# Interface substitutions in a minibinder against the app1 ADF-H domain

The target is the ADF-H domain of protein app1 from Schizosaccharomyces pombe.

Target sequence: DTSTHGAEIRNVYEKVLSGADDCSWAIFGYEKGQGNILKVVASGNDNDEFLDEFDENAVLFGFLRVKDVNTGLNKFVLVCWCGEAAARKGLFSIHMATVSNLLKGYHVQITGRESSDLNMDDIIRRVA

Starting binder sequence: GVKERMEERIQERMEAMTPEERQQFQQLRELRRQIIDIGDRIINRLKFAIRNSPRLSPEQKDLLVAIVNIVVFGIVMLF

All structures and outcomes here are computed predictions, not laboratory measurements.

## The helix 1 tip and the helix 3 face

Step 1. Once V2->S is introduced, the binder is predicted to be probably weaker than the start. Binder V2, at the tip of helix 1, rests against target D52 and D55. Serine keeps the backbone hydrogen bond to D52 and adds a bond to that residue's backbone, but no longer packs against it. Binder R32 also trades its salt bridge with target E84 for one with E114, so the cause may not be local. The start remains the running best.

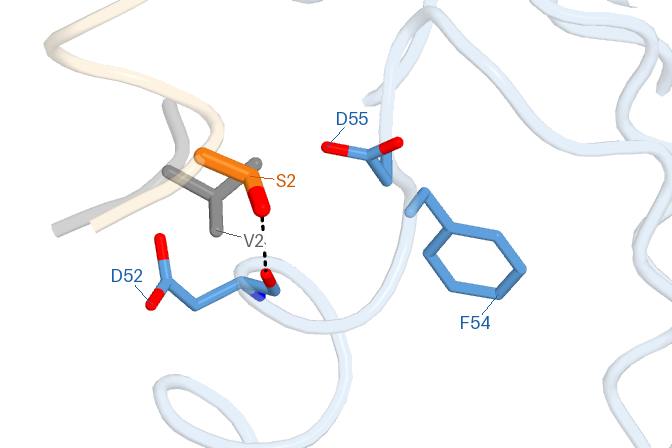
V2->S beside target D52, F54 and D55, with the old side chain gray, the new one orange and target residues blue. Each close-up shows one of several predicted models, with close polar atoms joined by dashes; the text follows the consensus of the predictions, so the two can differ.

Step 2. Relative to the running best, F73->M improves predicted binding. On binder helix 3, F73 lies against target M96 and T111. Methionine keeps both and also reaches target F92 and S93, which suggests that its flexible chain follows this partly hydrophobic surface well. Nearby, binder R51 gains a hydrogen bond to target N101, and binder N69 replaces K47 as a partner of target S100. M73 is carried forward.

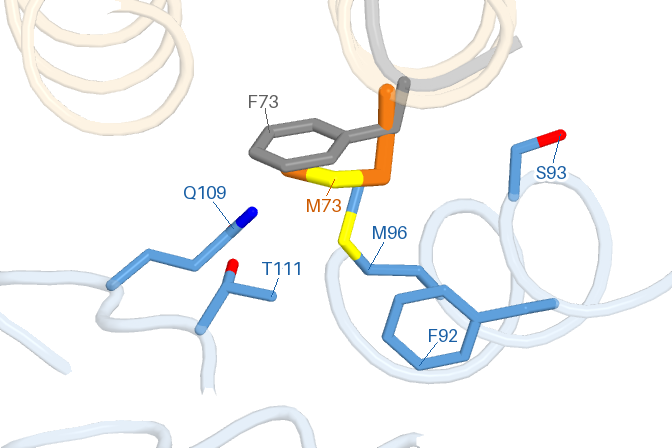
F73->M with target F92, S93, M96, Q109 and T111.

Step 3. The paired substitutions R29->V and D62->Y are computed to be strongly unfavorable for binding. Binder R29, on helix 2, forms a salt bridge with target E114, while binder D62, on helix 3, pairs with target K104 and contacts N101. The variant cannot be placed reliably on the target, so its contacts are unknown. Removing both charge pairs is a plausible cause, but neither substitution can be blamed alone. Both are dropped.

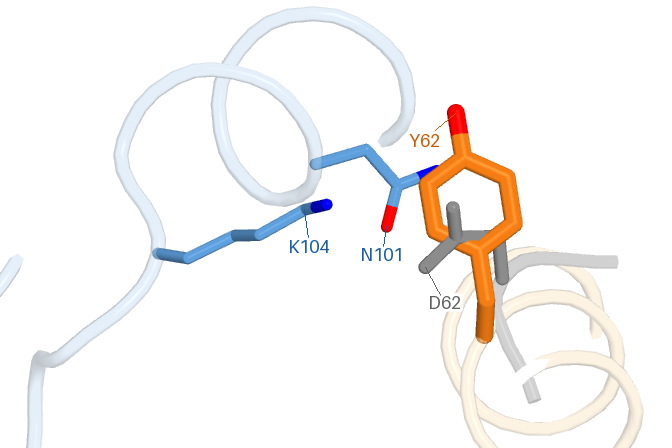
D62->Y with target N101 and K104.

Step 4. N69->E seems not to matter for predicted binding. Like asparagine, glutamate at this helix 3 position sits against target M96 and A97 and hydrogen bonds to S100 and Q109. The site appears to accept either polar group, with no net reward for the charge. The running best keeps N69.

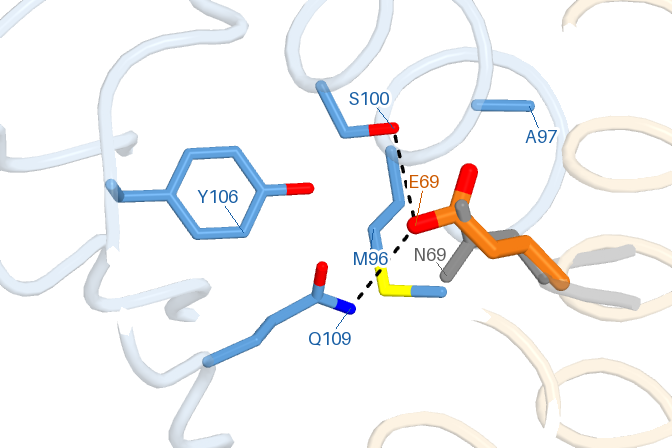
N69->E with target M96, A97, S100, Y106 and Q109.

Step 5. In the model, M73->W renders the binder far less sticky toward the target. Tryptophan still meets target S93, M96 and T111 but loses F92. That loss hardly explains so large a drop, since phenylalanine also lacks the contact. The bulky, rigid indole may simply fit the space poorly. M73 stays.

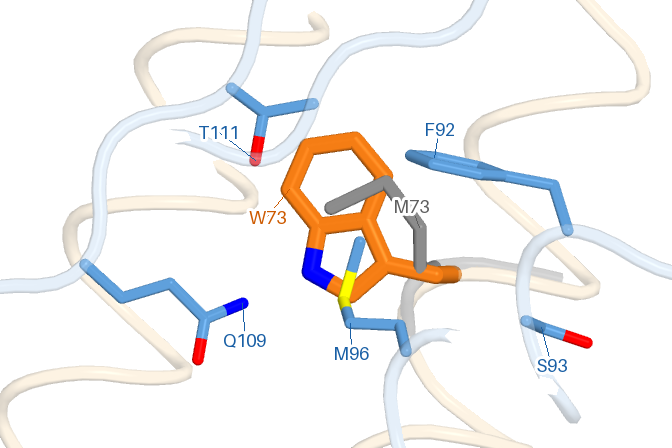
M73->W with target F92, S93, M96, Q109 and T111.

## The ends of the binder chain

Step 6. The likely effect of V2->I with F79->W is that modelled binding gets weaker. Binder I2 retains the backbone hydrogen bond to target D52 and the contact with D55, but stops packing against D52. At the binder's C-terminus, residue 79 only grazes target R113 with either ring. The salt bridge from binder R32 to target E84 also disappears. These changes do not show which substitution is responsible, and neither is kept.

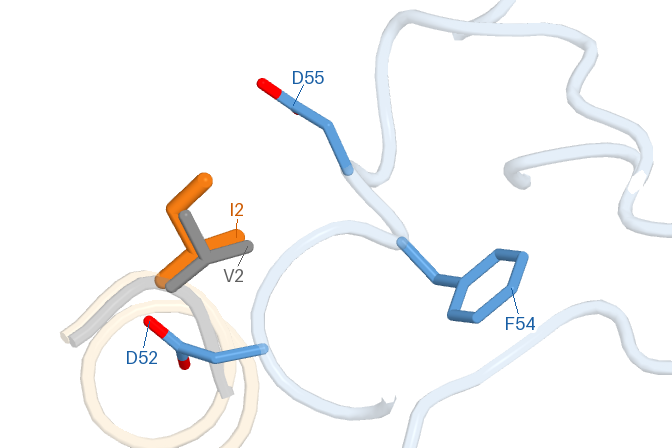
V2->I with target D52, F54 and D55.

## The surface around target S100 and N101

Step 7. Once R51->W and V65->N are introduced, the binder is predicted to be neither tighter nor weaker. Binder R51, on helix 2, hydrogen bonds to target N101 and lies against the similarly charged K104, whereas tryptophan makes no lasting contact. On helix 3, binder V65 only brushes target S100 and N101, while asparagine hydrogen bonds to both. The gain at one position may offset the loss at the other. The running best is unchanged.

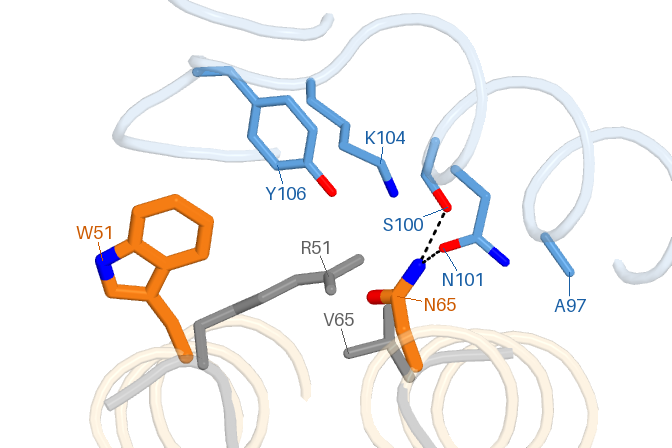
V65->N and R51->W with target A97, S100, N101, K104 and Y106.

Step 8. Relative to the running best, N69->Q with M73->F slightly improves predicted binding. Binder Q69 has the same target partners as asparagine: M96, A97, S100 and Q109. The returning F73 gives up target F92 and S93. Around them, binder D40 gains a hydrogen bond to target Q109, and binder K47 regains its bonds to target S100 and Q109. Since methionine is preferred alongside N69 in step 2, the better residue at 73 may depend on its neighbor one helical turn away. Both substitutions are carried forward.

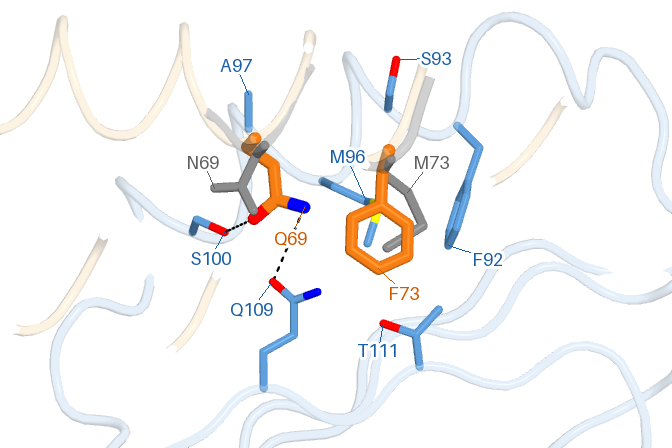
N69->Q and M73->F with target F92, S93, M96, A97, S100, Q109 and T111.

Step 9. K47->V with D62->R seems to make no difference to computed binding. Binder K47, on helix 2, hydrogen bonds to target S100, Y106 and Q109, while valine only skims Y106. Binder R51 picks up bonds to S100 and Y106, which may compensate. Binder R62 loses the salt bridge to target K104 but preserves the contacts with N101, so that charge pair appears dispensable in this setting. The variant is not adopted.

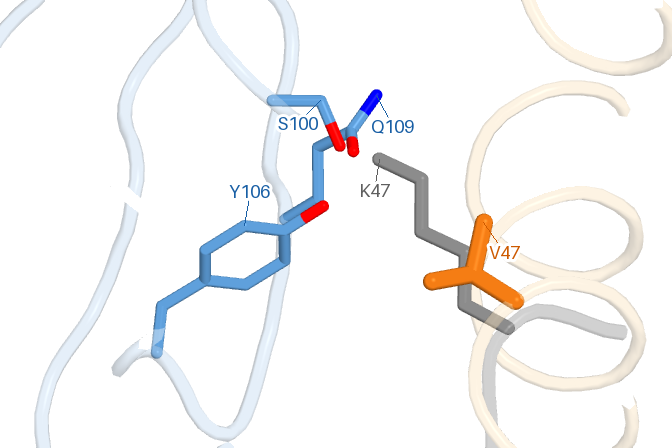
K47->V with target S100, Y106 and Q109.

## Helix 1 near target S115

Step 10. In the model, K3->Q leaves the binder no more or less sticky toward the target. Binder K3 hydrogen bonds through its backbone to target D52. Glutamine keeps this, adds bonds to the backbone of target L51 and F54, and leans on S115. Meanwhile, binder R33 loses its hold on target S116 and D117, possibly cancelling the gain. K3 stays.

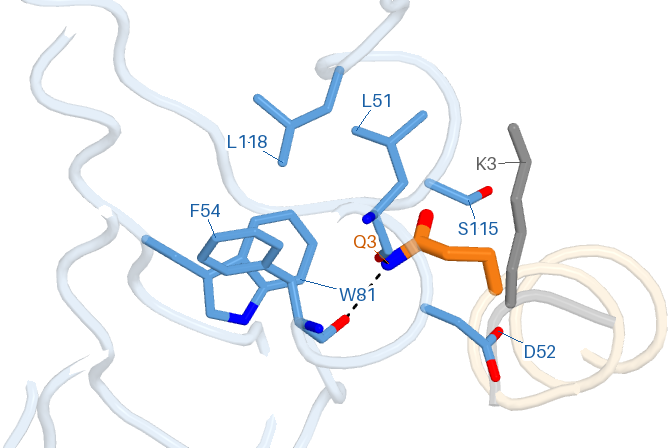
K3->Q with target L51, D52, F54, W81, S115 and L118.

Step 11. The expected effect of K3->R with F73->M is that binding gets neither stronger nor weaker. Binder R3 extends along target L51, D52 and S115 and bonds to the backbone of S115 and L118. Binder M73 again reaches target F92 and S93, while the bond from binder D40 to target Q109 is lost. The added contacts bring no net benefit, and the running best retains K3 and F73.

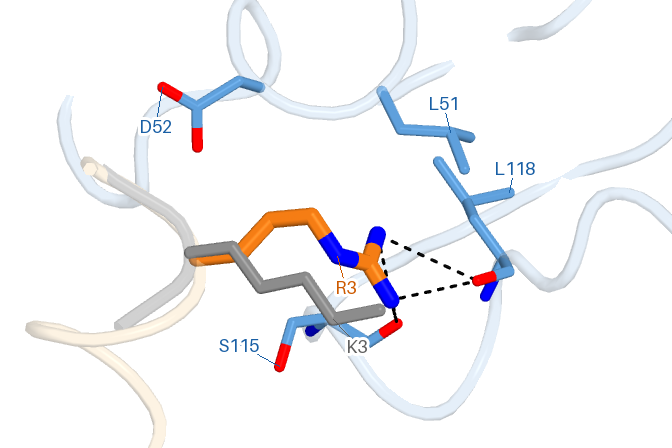
K3->R with target L51, D52, S115 and L118.

## Helix 2 against the target strand

Step 12. D40->S is predicted to be strongly unfavorable for binding. Binder D40 lies across target I110 and T111, hydrogen bonding to Q109 and to both the side chain and backbone of T111. Serine scarcely reaches these residues. Aspartate's length and branched carboxylate probably anchor helix 2 to the strand in a way that a short hydroxyl cannot. D40 stays.

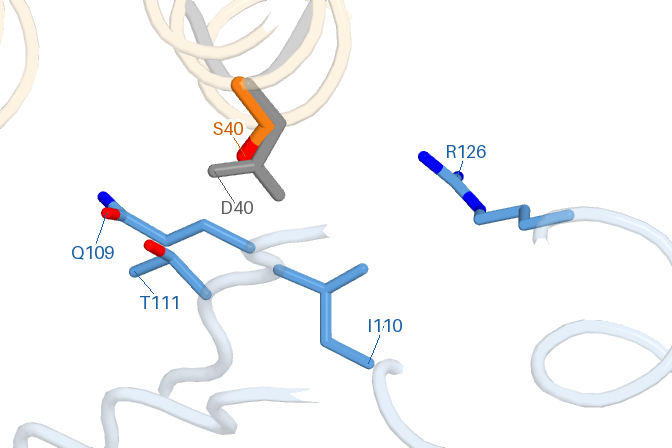
D40->S with target Q109, I110, T111 and R126.

## The target's acidic patch and Y106

Step 13. V2->N with K47->V seems to help predicted binding slightly. Binder N2 keeps the backbone hydrogen bond to target D52, adds a bond to its backbone, and settles against F54 and D55. Serine makes similar bonds in step 1 but lacks the F54 contact. Binder V47 gives up the lysine's hydrogen bonds, and binder R51 again takes over at target S100 and Y106. Neither substitution is tested alone, so the gain belongs to the pair, which is carried forward.

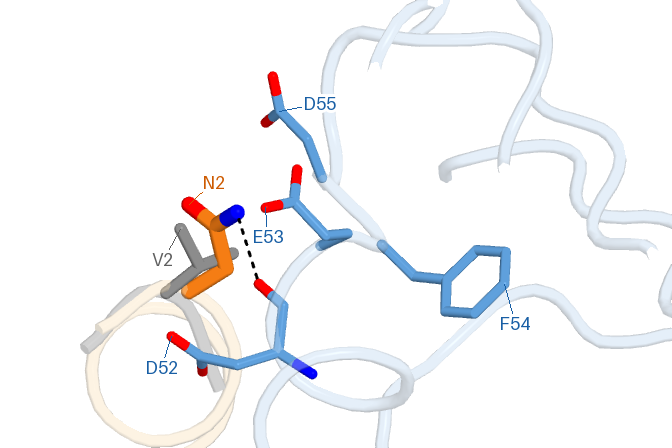
V2->N with target D52, E53, F54 and D55.

Step 14. Once R9->N is introduced, the modelled binding becomes neither tighter nor weaker. Binder R9, on helix 1, forms a salt bridge with target E56, which the shorter, neutral asparagine hardly contacts. Binder R5 forms new salt bridges with target D55 and E56 and plausibly stands in for it. The running best keeps R9.

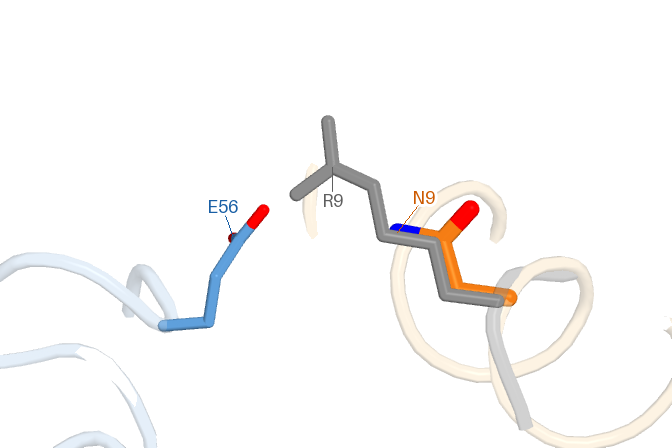
R9->N with target E56.

## The whole interface

The overall best design comes from step 13. It differs from the start by V2->N, K47->V and N69->Q, and is predicted to bind far better, with a confidently modelled interface.

Final binder sequence: GNKERMEERIQERMEAMTPEERQQFQQLRELRRQIIDIGDRIINRLVFAIRNSPRLSPEQKDLLVAIVQIVVFGIVMLF

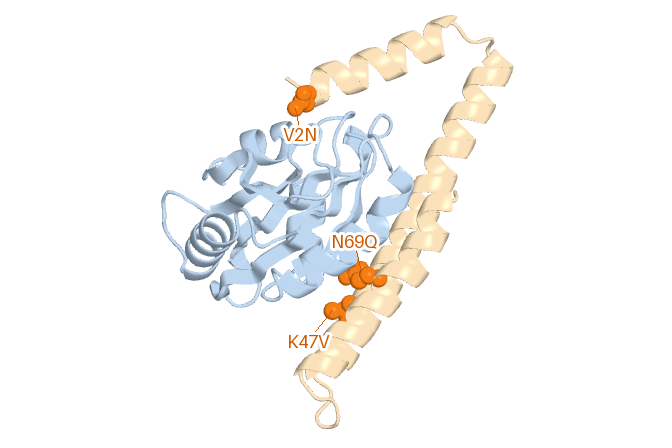
The final complex, with the target pale blue, the binder pale orange and the side chains that differ from the start as orange spheres.

The predictions favor a binder that hydrogen bonds to the target strand from V108 to T111 and covers the neighboring helix with moderately sized nonpolar groups. On helix 2, aspartate at binder position 40 has the clearest support, with N44 bonding to the same strand. On helix 3, position 73 suits phenylalanine or methionine, flanked by the untested I70 and M77. Binder position 69 takes a polar side chain that reaches target S100 and Q109, with glutamine alongside F73 slightly preferred.

The edges appear more forgiving. Asparagine at binder position 2 is favored together with valine at 47, with binder R51 available to bond to target S100 and Y106. Binder positions 3 and 9 tolerate the polar alternatives tried. The predictions argue most strongly against shortening binder D40 to serine, placing tryptophan at 73, and combining R29->V with D62->Y. They also disfavor V2->I with F79->W and, less certainly, serine at position 2.